The target was the host attachment protein from Fodinicurvata, or possibly one domain of it.

Target sequence: MSDKLWIVVADGASARIMRPRLRGEGFVIIHRMNGQRARKHSAELGDQPPGRSYESASVLRHAVEPRSDPQQKEKERFVRRLADRLNRAAKDKAFDALTLVAPSGVSRQLQDQFESSCRARLKEVRAKDLVWVPDSELFSHLGDLKGLPRKKRLARRHSPGQAVESL

Starting minibinder sequence: MTKQEKMEKRFLKLIKYYAPNITEDALKDLAELLKEYSLKELKELYQMTKDWFDDNKDKYDKDTGDLERYAGITAIFDKKAEQ

In silico complex, binder last:
Amino acid sequence: MSDKLWIVVADGASARIMRPRLRGEGFVIIHRMNGQRARKHSAELGDQPPGRSYESASVLRHAVEPRSDPQQKEKERFVRRLADRLNRAAKDKAFDALTLVAPSGVSRQLQDQFESSCRARLKEVRAKDLVWVPDSELFSHLGDLKGLPRKKRLARRHSPGQAVESL
Amino acid sequence: MTKQEKMEKRFLKLIKYYAPNITEDALKDLAELLKEYSLKELKELYQMTKDWFDDNKDKYDKDTGDLERYAGITAIFDKKAEQ
């Protein structure tokens, strides 16, 4: 079976695109994406002073953050970039099957932006945030995915042809 | 160095030239895959890969098209394996 499976492990800020290893167990990371590279220098990314009054809200409060939140916009922009890459790859038939591993909100946003070729190839969705998992440990979390190849991939070998009728 | 090993290194140089941002993990996986083919098959795969790169060099951005170029390589290997 030569179905090409791609697996995406993502959240709103990073993604790894991977495939099953050709030999043995595990995954090959074929592409990495990040939404922000400068995040580590601890710049405040759009933190706003609190301007809302909550003094009388004693009921369950879910403060709804403004949609113009710069951090939320960066997440939306990243998810759009990831979807665009997957859509292009699907149109080019780079994969036959796609598995998404992402928080349900990210997964929904991705799927909303999938074109028909990519959507048709989406075979499995796992609502998990595994971006924290080191590359070497991903198989322990995802080794039960559908479409993974057999434990060992062998080069094609045949017995030497017998010269039965010619001799 | 054997003729087989020379061809394998030439193939990997071709891949790095067209896909300079290929992940090390993907490159190592491809390097192991090349060892599974005969010298004759490697020469055929090399030419098919080079022709594909040449035909598609303007289709993908040089700096960000590495994923698509990797996918093209794997498609060529899959096609060969079906023969």

Every structure and binding outcome described here was predicted by computation, and none was measured.

## Design 1: Tyr17 and Asp66

In our computational screen, the binder replacements Tyr17→Asp and Asp66→Pro were predicted to weaken binding greatly. Asp66, in helix 4, had hydrogen-bonded to target His31, whereas proline found no lasting partner. Position 17 made no consistent target contact in either form, though losing a tyrosine could have disturbed the binder's own fold. The starting sequence remained the template, the best design so far.

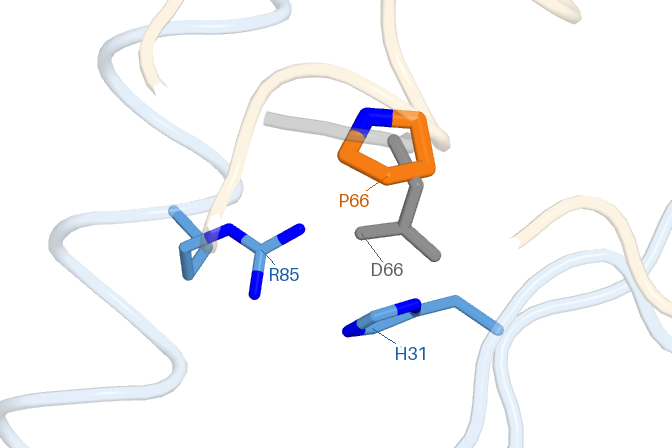
Asp66→Pro near target His31 and Arg85, with the old side chain in gray, the new one in orange and target residues in blue. These views use one predicted model apiece and draw its polar contacts as dashes; the discussion ignores those that don't recur across predictions.

## Design 2: Asp25 and Lys59

The variant with Asp25→Ser and Lys59→Pro had far weaker predicted binding than the template and was dropped. Asp25, in helix 2, had formed a salt bridge with target Arg21, rested against target Val28 and hydrogen-bonded to the backbone of target Ile29. Loop residue Lys59 had only grazed target Asp92. The variant could not be placed reliably, perhaps because serine lacked the charge or because proline constrained the loop.

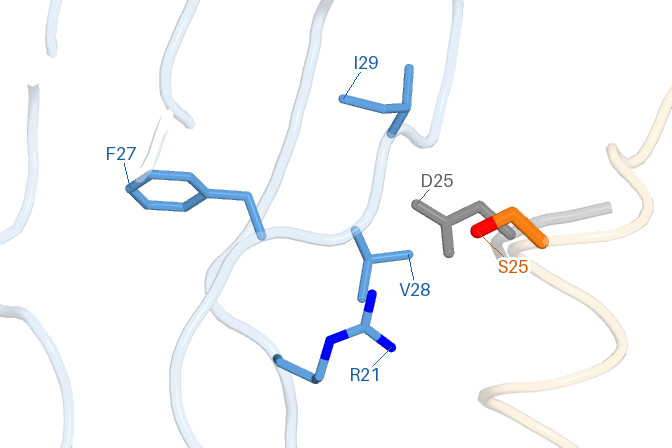
Asp25→Ser, overlaid on the template's pose, with target Arg21, Phe27, Val28 and Ile29.

## Design 3: Lys59 and Leu67

For modelled binding, Lys59→Glu with Leu67→Ile was strongly detrimental. Leu67, in helix 4, had nestled against target Trp6, Ile30 and His31. Isoleucine, which branches closer to the backbone, traded target Ile30 for Arg85. Binder Thr23 also lost target Ile30, and binder Glu68 lost its salt bridge to target Arg85. Glu59 made no persistent contact, possibly being repelled by target Asp92. Neither replacement was kept.

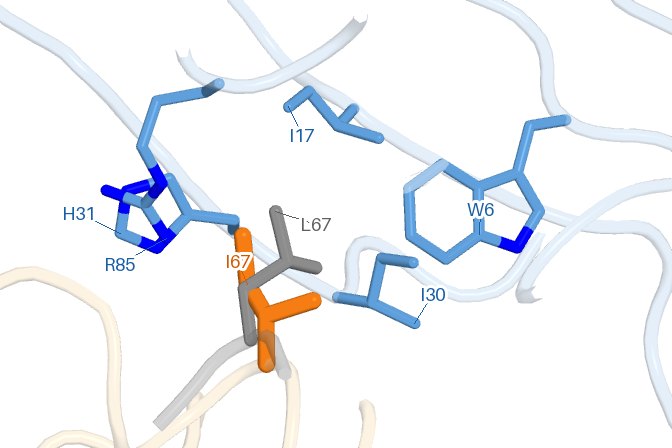
Leu67→Ile among target Trp6, Ile17, Ile30, His31 and Arg85.

## Design 4: Asp78

With Asp78→Asn included, the binder was expected to underperform the template, which stayed in place. The helix 4 aspartate had brushed target Ser2 and Lys4, while asparagine lay against target Met1. Lost attraction to the lysine might have contributed, but such light contacts did not clearly explain the result.

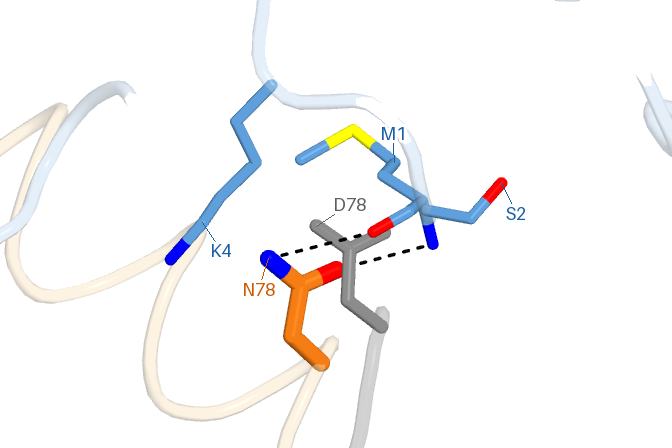
Asp78→Asn beside target Met1, Ser2 and Lys4.

## Design 5: Glu68 and Thr74

Together, Glu68→Tyr and Thr74→Val were predicted to strengthen binding, and this helix 4 variant became the template. Glu68 had formed a salt bridge with target Arg85. Tyrosine instead hydrogen-bonded to that residue's backbone and lay along target Arg85, Arg88 and Ala89, a helical surface whose aliphatic portions can accommodate a ring. Position 74 only skimmed target Lys4 before and after.

The binder shifted, losing contact with target Leu22 and Ala94, and its Thr64 exchanged a backbone hydrogen bond to target Arg85 for packing. Tyrosine seemed the likelier contributor, but this pairing could not separate the replacements.

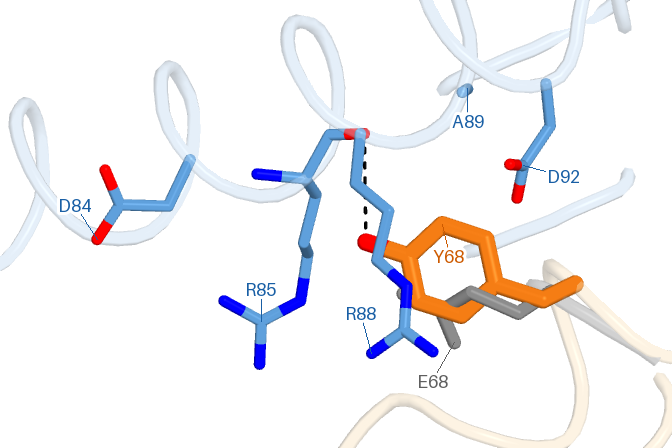
Glu68→Tyr with target Asp84, Arg85, Arg88, Ala89 and Asp92.

## Design 6: Thr23 and Leu33

The Thr23→Val and Leu33→Val variant was computed to bind more weakly than the template and was set aside. Loop residue Thr23 had touched target Ile29 and Ile30 and hydrogen-bonded to the former's backbone. Valine, lacking the hydroxyl, kept only target Ile30. In helix 2, Val33 reached target Leu22 and Arg23, where leucine had made no lasting contact.

The binder moved and its Asp61 paired with target Arg88, but its Tyr68 lost the backbone hydrogen bond and came away from target Arg88 and Ala89. The losses may have outweighed the gains.

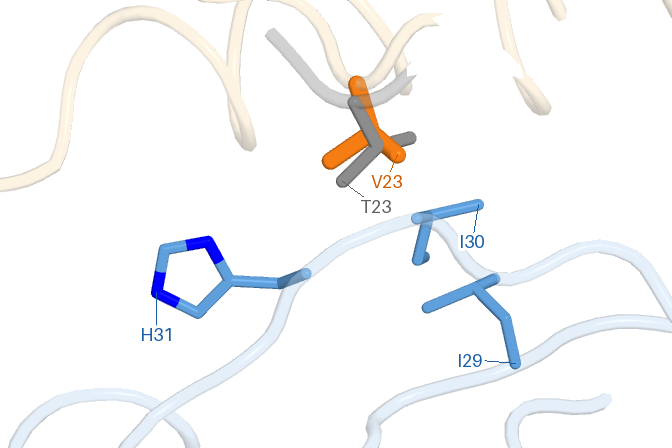
Thr23→Val beside target Ile29, Ile30 and His31.

## Design 7: Glu36 and Asp78

For predicted binding, Glu36→Gln with Asp78→Phe was roughly neutral, so the template stood. In helix 2, Gln36 made a hydrogen bond to target Arg23 in place of a salt bridge. Asp78, which in this template touched target Met1 and paired with target Lys4, gave way to a ring resting on that lysine. A shift restored contact with target Leu22 and Ala94, so nonpolar packing may have offset the lost charge pairs.

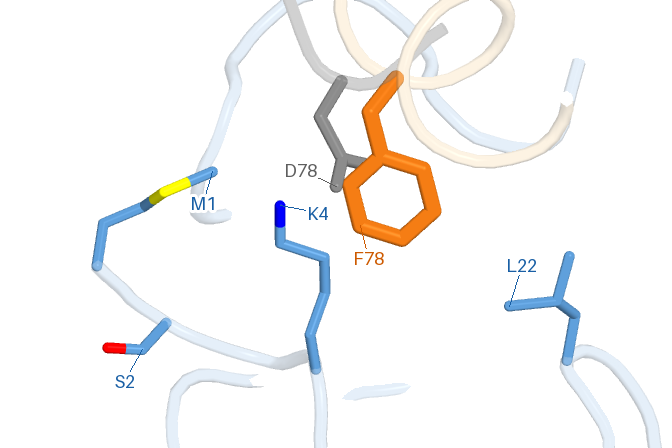
Asp78→Phe with target Met1, Ser2, Lys4 and Leu22.

## Design 8: Thr64

Carrying Thr64→Glu, the binder was expected to outbind the template. The loop threonine had simply leaned on target Arg85. Glutamate preserved that contact and added salt bridges to target Arg81 and Arg85, suggesting that a longer, acidic side chain suited these neighbouring positive charges. Glu64 joined Tyr68 and Val74 in the new template.

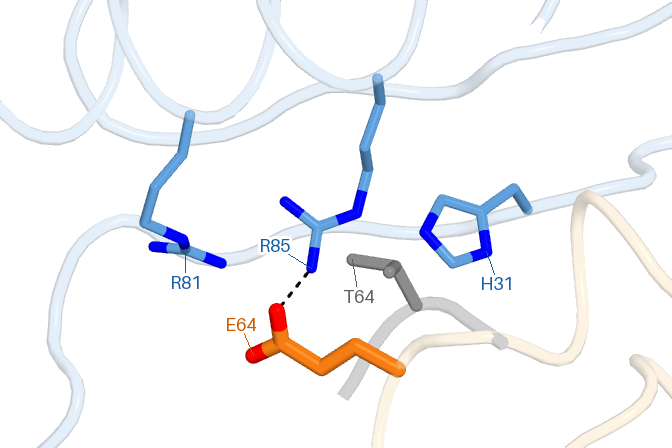
Thr64→Glu with target His31, Arg81 and Arg85.

## Design 9: Thr23

In the screen, Thr23→Val alone was predicted to weaken binding sharply and was not adopted. Threonine had lain along target Ile29, Ile30 and His31, hydrogen-bonding to the backbone of the first. Valine is similar in size but cannot make that side-chain bond, which may have mattered in this background. No dependable binding arrangement emerged in which to examine its contacts.

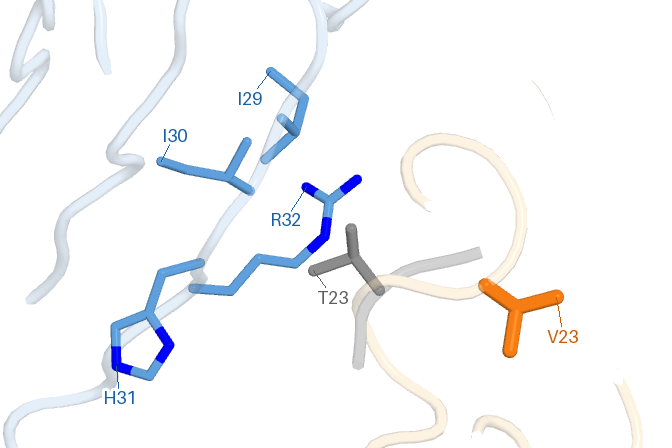
Thr23→Val, overlaid on the template's pose, with target Ile29, Ile30, His31 and Arg32.

## Design 10: Asp78

The Asp78→Glu variant had modelled binding on par with the template. Glutamate maintained the salt bridge to target Lys4 and, being longer, also rested against it. The extra contact brought no evident benefit, and the template kept Asp78.

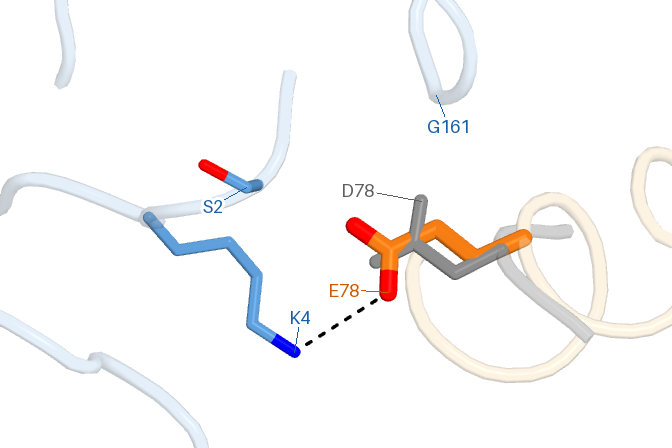
Asp78→Glu near target Ser2, Lys4 and Gly161.

## Design 11: Leu33, Glu36 and Leu67

Combining Leu33→Phe, Glu36→Gln and Leu67→Phe was highly detrimental to computed binding. Phe33 reached target Leu22, but Gln36 let go of target Arg23. Phe67 stayed on target Trp6 and His31 while exchanging target Ile30 for Ile17 and Ala89. The binder shifted, bringing its Asp29 against target Arg21 and Leu22 and pulling its Lys59 and Tyr60 off target Arg88. The bulkier rings may have forced a poorer fit, though no single replacement could be blamed. All were discarded.

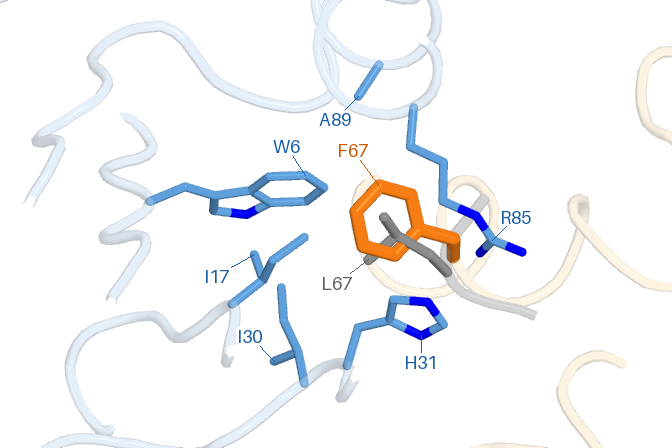
Leu67→Phe among target Trp6, Ile17, Ile30, His31, Arg85 and Ala89.

## Design 12: Asp25, Ala26 and Lys59

With Asp25→Met, Ala26→Ile and Lys59→Trp, the binder was expected to fall far short of the template, which was retained. Methionine removed the charge facing target Arg21, and isoleucine may have crowded target Ile30, where the small Ala26 had fitted. Lys59 had bonded to target Arg88 through its backbone, so tryptophan's effect was harder to judge. The variant's placement was too uncertain to check these ideas.

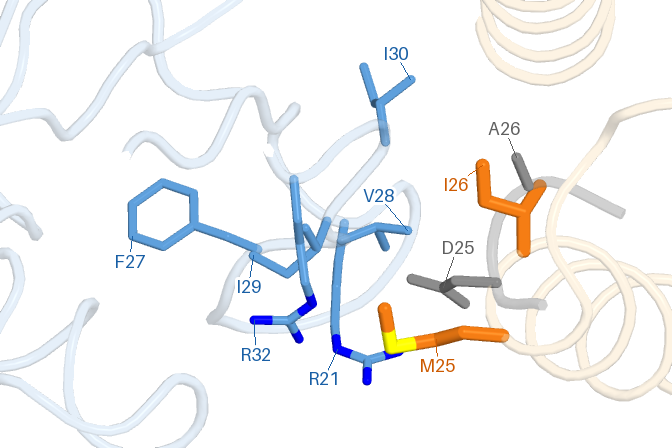
Asp25→Met and Ala26→Ile with target Arg21, Phe27, Val28, Ile29, Ile30 and Arg32.

## Design 13: Glu64, Tyr68 and Asp78

Glu64→Thr, Tyr68→Glu and Asp78→Glu were together predicted to weaken binding greatly, leaving the template unchanged. In a shifted pose, Thr64 hydrogen-bonded to target Arg85 but offered no salt bridges. Glu68 paired with the same arginine and gave up the ring's packing along the target helix. Glu78 held target Lys4 and had been neutral alone, so the reversions at 64 and 68 were the probable cause.

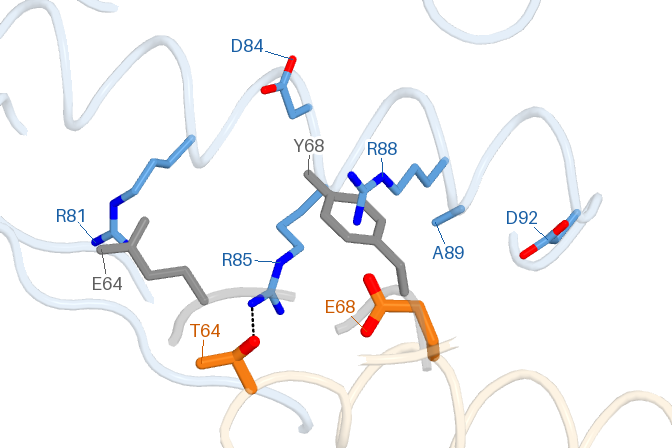
Tyr68→Glu and Glu64→Thr with target Arg81, Asp84, Arg85, Arg88, Ala89 and Asp92.

## Design 14: Tyr68 and Asp78

The variant bearing Tyr68→Asp and Asp78→Gln showed weaker predicted binding than the template and went no further. With the binder repositioned, Asp68 formed a salt bridge to target Arg88 but sat near the negative charge of target Asp92. Gln78 touched target Lys4 and replaced the salt bridge with a hydrogen bond. As with Glu68, a charge pair seemed a poor substitute for tyrosine's broad contact, although Gln78 may have shared the cost.

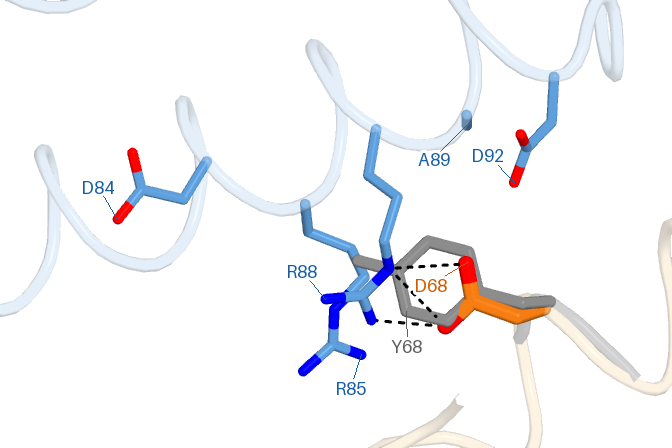
Tyr68→Asp with target Asp84, Arg85, Arg88, Ala89 and Asp92.

## Design 15: Asp25, Asp29 and Glu36

For modelled binding, the set of Asp25→Phe, Asp29→Thr and Glu36→Phe was severely detrimental, and none was kept. These helix 2 acids had paired with target Arg21, Arg19 and Arg23, respectively. No trustworthy pose was found without them, consistent with this basic stretch of the target favoring an acidic partner.

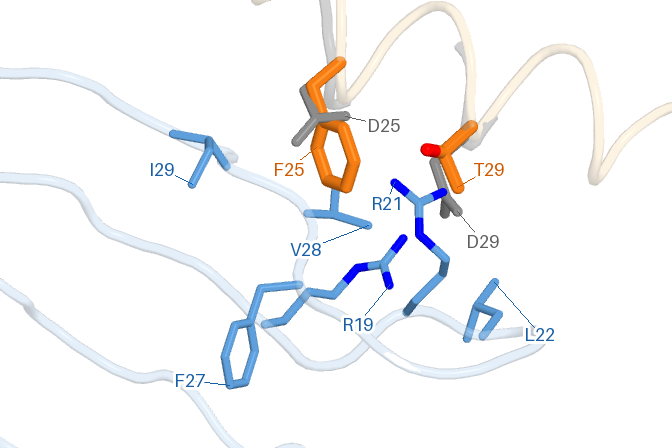
Asp25→Phe and Asp29→Thr, overlaid on the template's pose, with target Arg19, Arg21, Leu22, Phe27, Val28 and Ile29.

## Design 16: Thr23, Leu33 and Asp78

With Thr23→Val, Leu33→Val and Asp78→Glu included, the binder was expected to outbind the template, and all were carried forward. Val23 lost threonine's hydrogen bond and its contact with target His31 but stayed against target Ile29 and Ile30. Val33 gained target Leu22 and Arg23, and Glu78 both paired with and rested on target Lys4.

As the binder shifted, its Asp29 left target Arg19, settled against target Arg21 and Leu22, and hydrogen-bonded to that leucine's backbone. Hydrogen bonds from binder Asp25 to target Ile29 and from binder Tyr70 to target Arg19 disappeared.

The contacts did not fully explain the gain. Val23 alone had fared very poorly, Glu78 alone had been neutral, and the valine pair had lost ground before Glu64 and Glu78 were present. The benefit apparently depended on the combination.

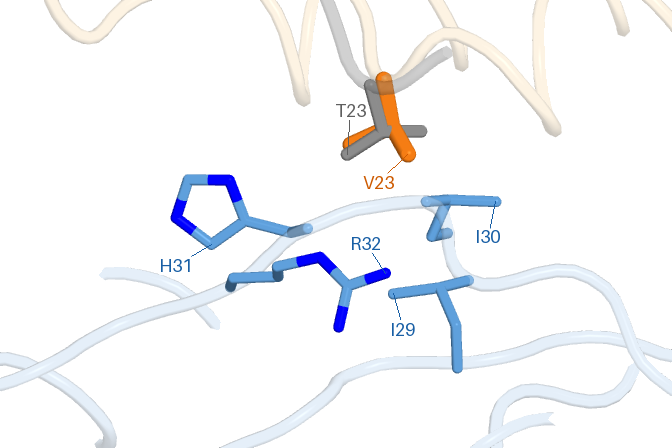
Thr23→Val with target Ile29, Ile30, His31 and Arg32.

## The best design and what the target favors

Design 16 was the best overall, with a confidently modelled interface and far better predicted binding than the start. It carried Thr23→Val, Leu33→Val, Thr64→Glu, Glu68→Tyr, Thr74→Val and Asp78→Glu.

Final sequence: MTKQEKMEKRFLKLIKYYAPNIVEDALKDLAEVLKEYSLKELKELYQMTKDWFDDNKDKYDKDEGDLYRYAGIVAIFEKKAEQ

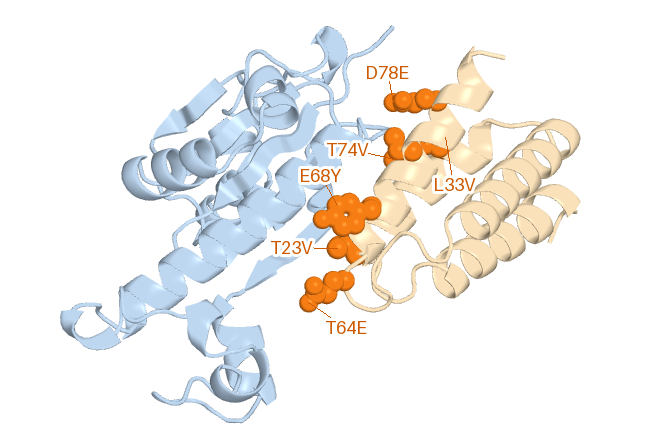
The whole final complex, with the target in pale blue, the binder in pale orange and side chains that differ from the start as orange spheres.

The predictions favored a closely fitted nonpolar centre bordered by acids. In the centre, binder Leu67 met target Trp6, Ile30 and His31, while binder Val23, Ala26 and Tyr70 gathered around the same isoleucine. Binder Tyr68 covered target Arg88 and Ala89, where designs with the ring fared better than those with an acid. Nearby, binder Lys59 and Tyr60 engaged target Arg88 and Asp92.

Around the border, binder Asp25, Glu36 and Glu64 paired with target Arg21, Arg23 and Arg85, respectively, and binder Asp29 bonded to the target backbone. Glu64 had the clearest support, having improved predicted binding by itself. Binder position 78, facing target Lys4, accepted either acid, and phenylalanine in one pairing, but asparagine was disfavored.

The predictions argued against stripping the acids from helix 2, enlarging Ala26, reshaping Leu67 or putting proline at 59 or 66, although each warning came from combined replacements. They favored valine at 23 only in the design that also had Val33, Glu64 and Glu78, and otherwise preferred threonine, with its hydrogen bond to the target strand.